Interviewer: The target is an Fe-S protein from Piscirickettsia salmonis: MIDDKATPCVGLCSTVYGDDVCRGCKRFYHEVIDWNQYDVSRKQKTWWRLEQLAVEILQPKIEIVDIEILRAQLDKHQIRYFRFQSPFCWAHALLRAGAEKINDITCYGLKLHRDYIQLSLVEFLHKIEDEFYQKSIDWFNDSIDEIEPIELFVHK

The starting binder is: QTPAERLIDMMEEIEPDIEEVYYYMKDNKEELERMIENGELSDEQQIAIMYFIPRHEDEFREIAQ

Predicted complex (target, then binder):
Amino acid sequence: MIDDKATPCVGLCSTVYGDDVCRGCKRFYHEVIDWNQYDVSRKQKTWWRLEQLAVEILQPKIEIVDIEILRAQLDKHQIRYFRFQSPFCWAHALLRAGAEKINDITCYGLKLHRDYIQLSLVEFLHKIEDEFYQKSIDWFNDSIDEIEPIELFVHK
Amino acid sequence: QTPAERLIDMMEEIEPDIEEVYYYMKDNKEELERMIENGELSDEQQIAIMYFIPRHEDEFREIAQ
């Protein structure tokens, strides 16, 4: 069953144990605690940051060779993803859900860059997750947690 | 299908027609704003719209001149 509430949470949040960044969703500690108090504009700032990080990490490491197959496979397997995000975020969701089970990722519209083709998908996911966590920590330490929202119509 | 649902469908196509989206937003501006003000859009729907506009800002500017 898909959760109707849009949140980056992926199940277990490590910030409960004093971490500055959630190891699952990569949100900052205060964002996890305050999420339900945020208005849409503030939630959107967090979504943008997480998307930017995912794209920066994945874009040099994978090729999305067939976006239609990728989205169809996510829908078929009932893997939660957010259509408003970059296809690289969709690819990340696929890897989190399926790295242990997927034998041939090209059947999902993805192709690992040749520098990573020797890794199992589990090893690749672990590398991606470590890098994502570290970049989010770096941004947390640099106090980069807000990007100016663009309000609908009225401010453009 | 509401105007907001139609707009989001257009925006969430794999290769959206940016000009079509621009004019649809322009042509339906008052109804879309009314729906937002009346709480007729979920957070996810509002985020989907708010994501699309800055992502395609250069294209929108070019269309609007």

Designer: Every structure and binding outcome here is a computed prediction, not a measurement.

Interviewer: What comes of giving the binder proline in place of Ile14 and leucine in place of Gln46?

Designer: The start, our initial reference, has no reliable placement on the target. The modelled interaction gets weaker, so the start stays. The variant is also unplaced, leaving no contacts to explain why.

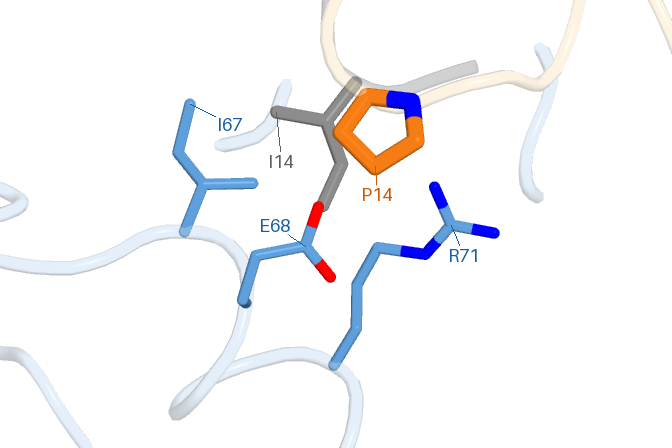
Proline (orange) in place of Ile14 (gray), with target Ile67, Glu68 and Arg71 (blue). Only one of the repeated predictions is pictured each time, with dashes for its possible hydrogen bonds; the text goes by what most predictions agree on, which may be fewer bonds.

Interviewer: And glutamate in place of Asp43 with methionine in place of Tyr51, both in helix 3?

Designer: Neither old residue has dependable contacts. This is a far better predicted binder and becomes the reference. Glu43 lies against target Val40 and forms a salt bridge with target Lys43, while Met51 nestles among target Gln44, Trp47, Trp48 and Glu51. The longer acid, the flexible hydrophobic chain, or both may anchor the helix.

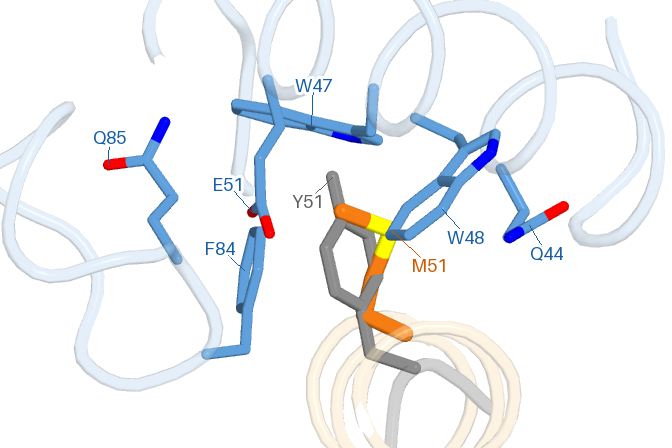
Methionine in place of Tyr51, with target Trp47 and Trp48.

Interviewer: What about leucine in place of both Glu12 and Ile14, glutamine in place of Met25 and tryptophan in place of Arg55?

Designer: Glu12 in helix 1 touches target Arg83; loop residue Ile14, target Ile67 and Glu68; and Met25 in helix 2, target Phe153. Arg55 in helix 3 meets the target's Trp48, pairs with its Glu51 and hydrogen-bonds to its Phe84 backbone. The modelled interaction gets much weaker. Most packing persists, but Trp55, though hydrogen-bonded to target Glu51, loses the salt bridge and backbone bond, a plausible cause.

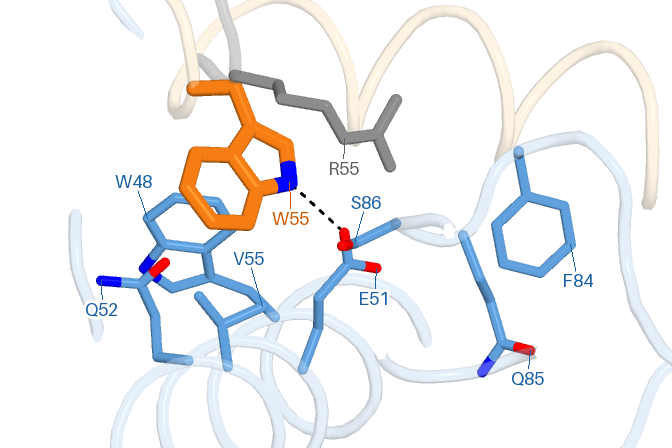
Tryptophan in place of Arg55, with target Trp48, Glu51 and Phe84.

Interviewer: How about tryptophan in place of Glu12, lysine in place of Met25, tyrosine in place of Ala48 and asparagine in place of Met51?

Designer: The originals respectively touch target Arg83, touch target Phe153, graze target Phe84 and adjoin the target tryptophans. A much weaker binder is expected, with no settled placement. Polar asparagine may suit those aromatic rings badly.

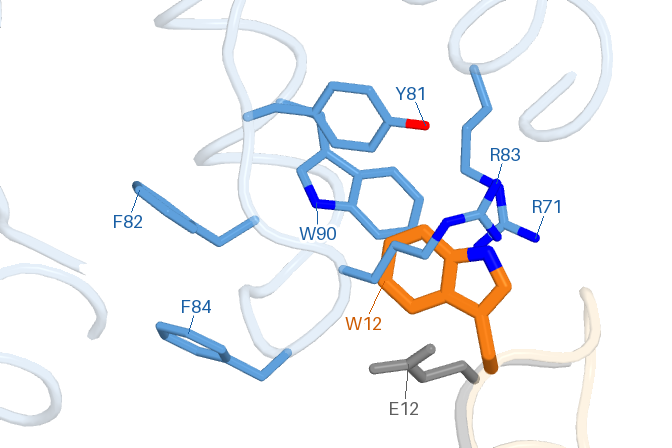
Tryptophan in place of Glu12, overlaid on the reference pose, with target Arg83 and Phe84.

Interviewer: And valine in place of Lys29 with tyrosine in place of Met51?

Designer: Lys29 rests on target Phe153, and Met51 on the target tryptophans. This is a far poorer predicted binder. Tyr51 adds contact with the target's Phe84 and a hydrogen bond to its Trp47 backbone, but binder positions 25, 29, 32 and 33 leave target Phe153. Either substitution could have displaced helix 2.

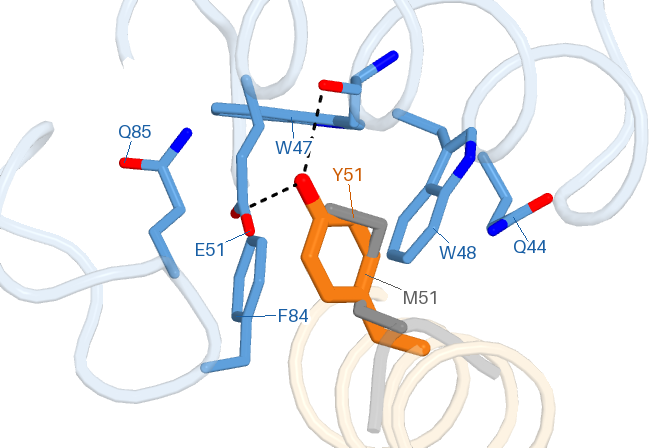
Tyrosine in place of Met51, with target Trp47, Trp48 and Phe84.

Interviewer: What follows from arginine in place of Ile14 and tyrosine in place of Glu33?

Designer: Ile14 contacts target Ile67 and Glu68, and Glu33 target Phe153. The modelled interaction becomes far weaker. Tyr33 additionally reaches target Leu152 and Glu12 gains a salt bridge to target Arg83, but Arg14 finds no stable partner. Lost loop packing may outweigh those gains.

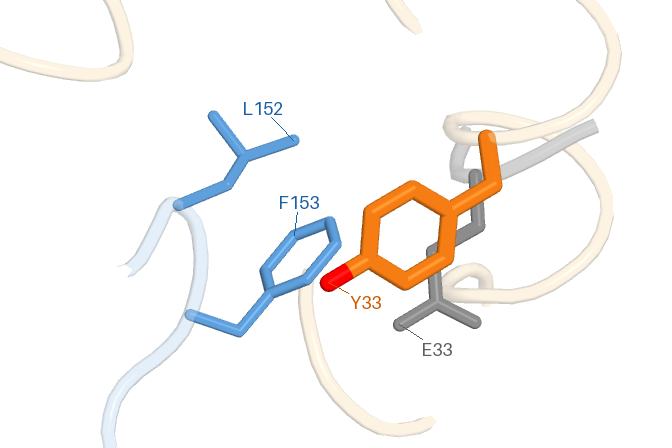
Tyrosine in place of Glu33, with target Leu152 and Phe153.

Interviewer: And glutamine in place of Glu43 with leucine in place of Ile53?

Designer: Glu43 pairs with target Lys43, and Ile53 touches target Ile150 and Leu152. The result is a poorer predicted binder. Leu53 keeps both neighbours, while Gln43 trades the salt bridge for a hydrogen bond, suggesting that charge matters.

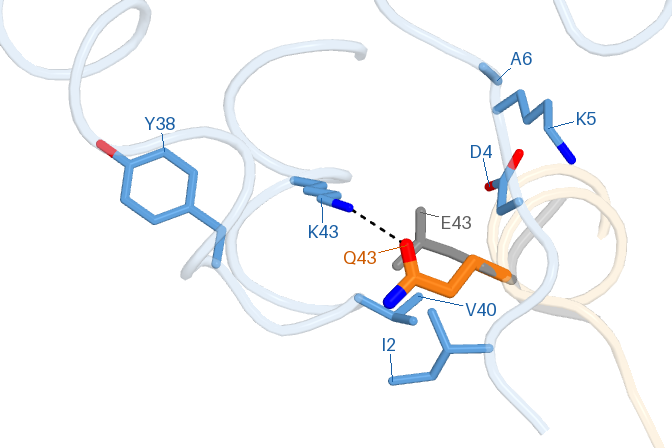
Glutamine in place of Glu43, with target Val40 and Lys43.

Interviewer: The next step puts glutamate in place of both Pro54 and Arg61. What happens?

Designer: Pro54 touches target Trp48 and Ile150; Arg61 has no consistent contact. The modelled interaction gets stronger, making this the reference. Glu54 hydrogen-bonds to target Gln44 and Trp48, and Ala48 settles against target Phe84, though Met50 loses a backbone bond to target Gln44. Glu61 remains unengaged. The new bonds, or removing proline from a helix, probably help.

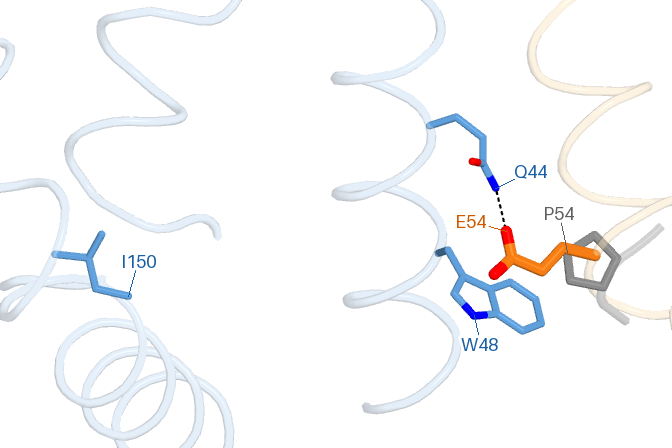
Glutamate in place of Pro54, with target Gln44, Trp48 and Ile150.

Interviewer: What about aspartate in place of Glu43 and arginine in place of Ala48?

Designer: Glu43 meets target Val40 and Lys43, and Ala48 target Phe84. This is expected to be a much weaker binder, and its placement is uncertain. Arginine may crowd the ring, and aspartate has less reach.

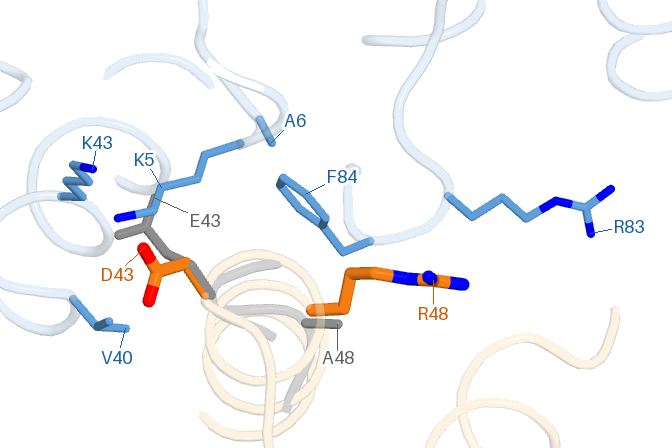
Aspartate in place of Glu43 and arginine in place of Ala48, overlaid on the reference pose, with target Lys43 and Phe84.

Interviewer: And arginine in place of Glu43 with glycine in place of Glu54?

Designer: These glutamates supply the bridge to target Lys43 and the bonds to target Gln44 and Trp48. The modelled interaction gets far weaker. Arg43 brings positive charge near that lysine, and Gly54 only brushes the target. Repulsion and lost bonds likely both contribute.

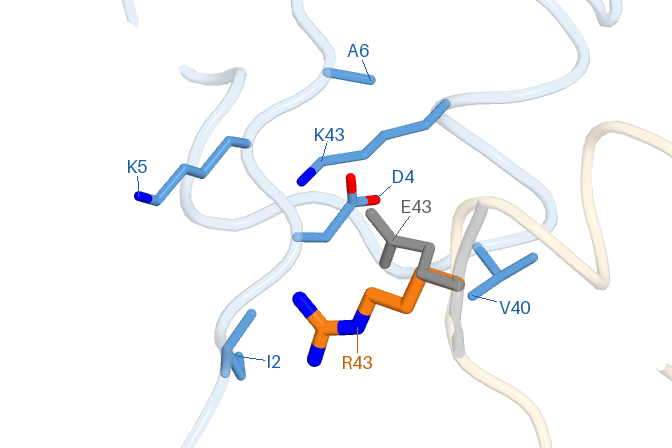
Arginine in place of Glu43, with target Asp4, Val40 and Lys43.

Interviewer: What of aspartate in place of Glu43, serine in place of Met51, tyrosine in place of Glu54 and lysine in place of Arg55?

Designer: Glu43 engages target Lys43, and the others surround target Trp48. They give way to a far poorer predicted binder. Asp43 keeps the salt bridge and Tyr54 finds hydrophobic packing, but Ser51 hardly reaches the target and Lys55 disengages. Positive charge alone seems insufficient at position 55.

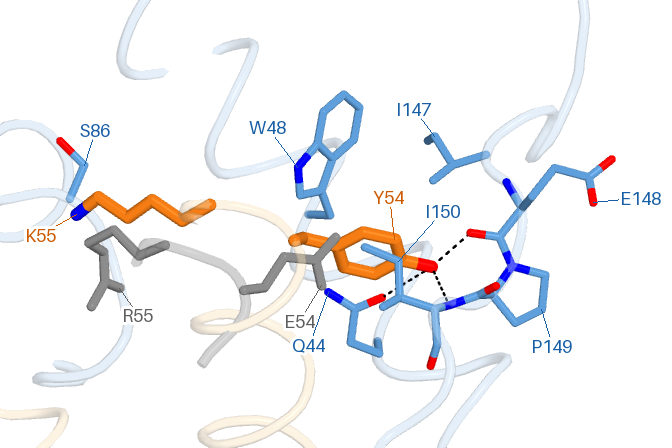
Lysine in place of Arg55 and tyrosine in place of Glu54, with target Trp48, Ile147 and Ile150.

Interviewer: And glycine in place of Glu43, histidine in place of Met50, serine in place of Met51 and lysine in place of Arg55?

Designer: Met50 lies against target Ser41 and Gln44; the others provide salt bridges and tryptophan packing. A far weaker binder is expected. No dependable arrangement emerges, perhaps because several anchors vanish together.

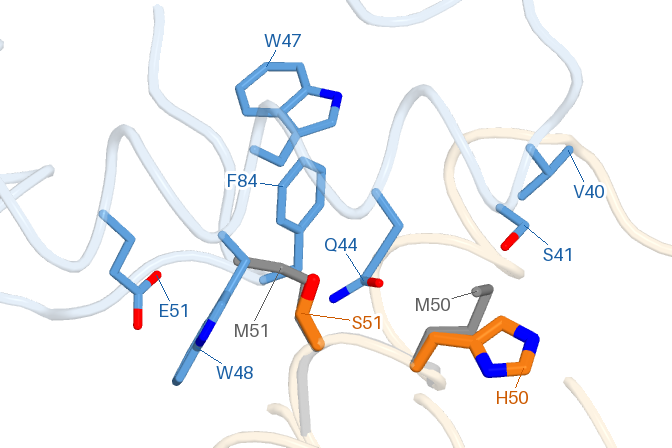
Serine in place of Met51 and histidine in place of Met50, overlaid on the reference pose, with target Ser41, Gln44 and Trp48.

Interviewer: How about alanine in place of Ile47 and phenylalanine in place of Met51?

Designer: Both originals touch target Trp47 and Phe84. The modelled interaction becomes much weaker, without a reliable placement. Alanine may leave a gap, and a rigid ring may fit worse than methionine.

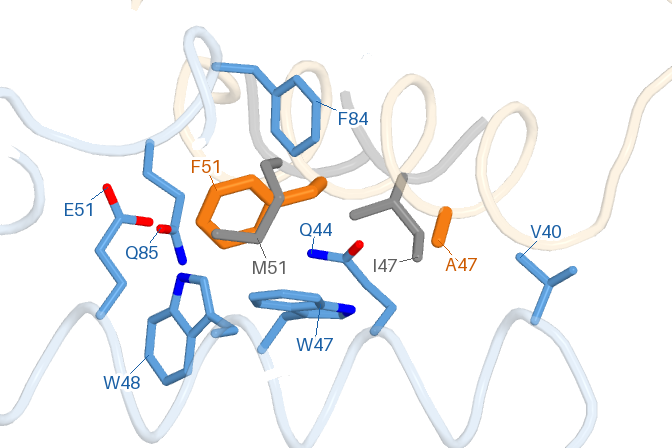
Phenylalanine in place of Met51 and alanine in place of Ile47, with target Trp47, Trp48 and Phe84.

Interviewer: And arginine in place of Glu43 with serine in place of Glu44?

Designer: Glu43 pairs with target Lys43, and Glu44 leans on target Phe84. This is a much poorer predicted binder, with no clear placement. Charge repulsion is again plausible.

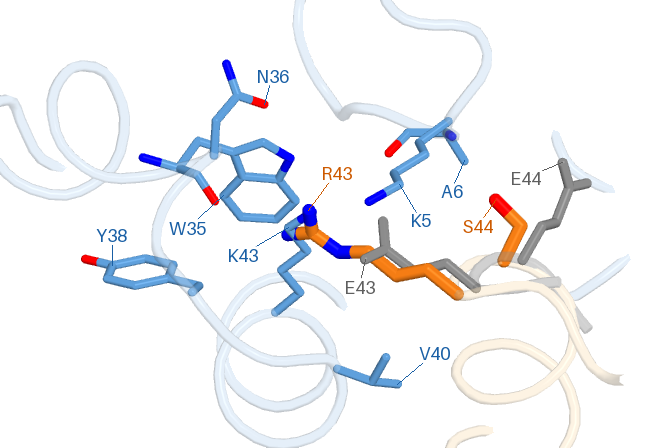
Arginine in place of Glu43 and serine in place of Glu44, overlaid on the reference pose, with target Val40 and Lys43.

Interviewer: What about alanine in place of Met11, proline in place of Ile14, leucine in place of Glu15 and leucine in place of Gln46?

Designer: Met11 and Glu15 lack lasting contacts. Ile14 touches target Ile67, Glu68 and Arg71, and Gln46 target Val40. This is expected to be a stronger binder and becomes the reference. Ala11 stays unengaged, Pro14 and Leu46 keep their predecessors' partners, and Leu15 reaches target Ile67. Added hydrophobic packing may explain it. Pro14 and Leu46 fare worse in the first step, so their effect may depend on context.

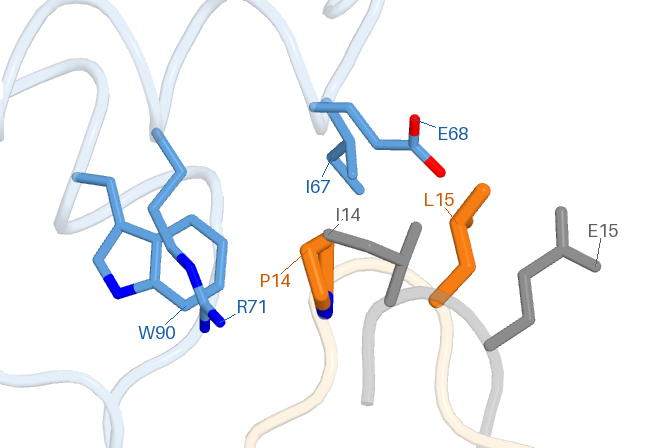
Proline in place of Ile14 and leucine in place of Glu15, with target Ile67, Glu68 and Arg71.

Interviewer: And leucine in place of Glu13 with glutamine in place of Met51?

Designer: Glu13 in the loop skims target Arg71, while Met51 sits against the target tryptophans. The modelled interaction gets far weaker, and the placement turns uncertain. Another polar residue at position 51 is the likelier cause.

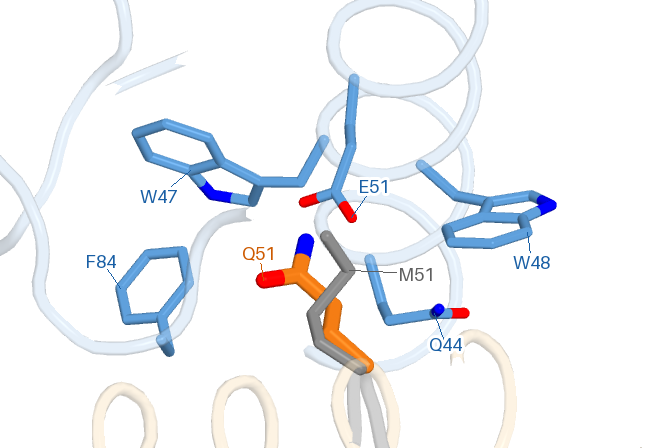
Glutamine in place of Met51, overlaid on the reference pose, with target Trp47 and Trp48.

Interviewer: What of phenylalanine in place of Glu12 and lysine in place of Glu43?

Designer: Glu12 touches target Arg83 and makes a backbone hydrogen bond to target Arg71; Glu43 bridges to target Lys43. The variant is a far poorer predicted binder with no settled position, possibly because lysine would face lysine.

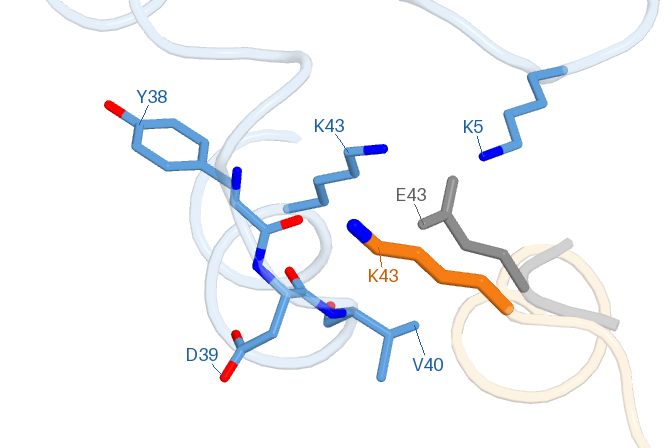
Lysine in place of Glu43, overlaid on the reference pose, with target Val40 and Lys43.

Interviewer: Which design is best overall?

Designer: The current reference, carrying Ala11, Pro14, Leu15, Glu43, Leu46, Met51, Glu54 and Glu61, is a far better predicted binder than the start, with a confidently modelled interface: QTPAERLIDMAEEPLPDIEEVYYYMKDNKEELERMIENGELSEEQLIAIMMFIERHEDEFEEIAQ

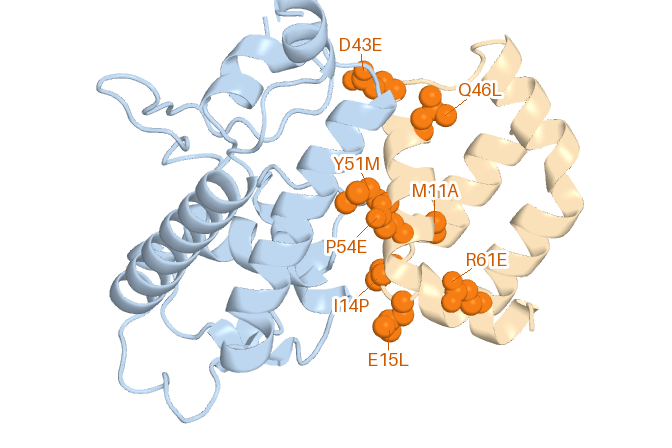
The final complex, with the target pale blue, the binder pale orange and side chains differing from the start as orange spheres.

Interviewer: What does this target want from a binder?

Designer: Substitutions always come in groups here, so individual preferences are inferred. The predictions favor an interface carried by helix 3. It has glutamate at 43 facing target Lys43, flexible hydrophobic methionine at 51 against target Trp47 and Trp48, hydrogen-bonding glutamate at 54 beside target Gln44 and Trp48, and arginine at 55 linking the target's Glu51 and Phe84 backbone.

Around these, binder Glu44, Ile47 and small Ala48 meet target Phe84, while Leu46 and Met50 cover target Val40, Ser41 and Gln44. Nonpolar loop residues at 14 and 15 add a patch on target Ile67. The predictions favor avoiding positive charge at 43 or 14, polar or aromatic residues at 51, bulk at 48, very small residues at 47 or 54, and lysine or tryptophan at 55.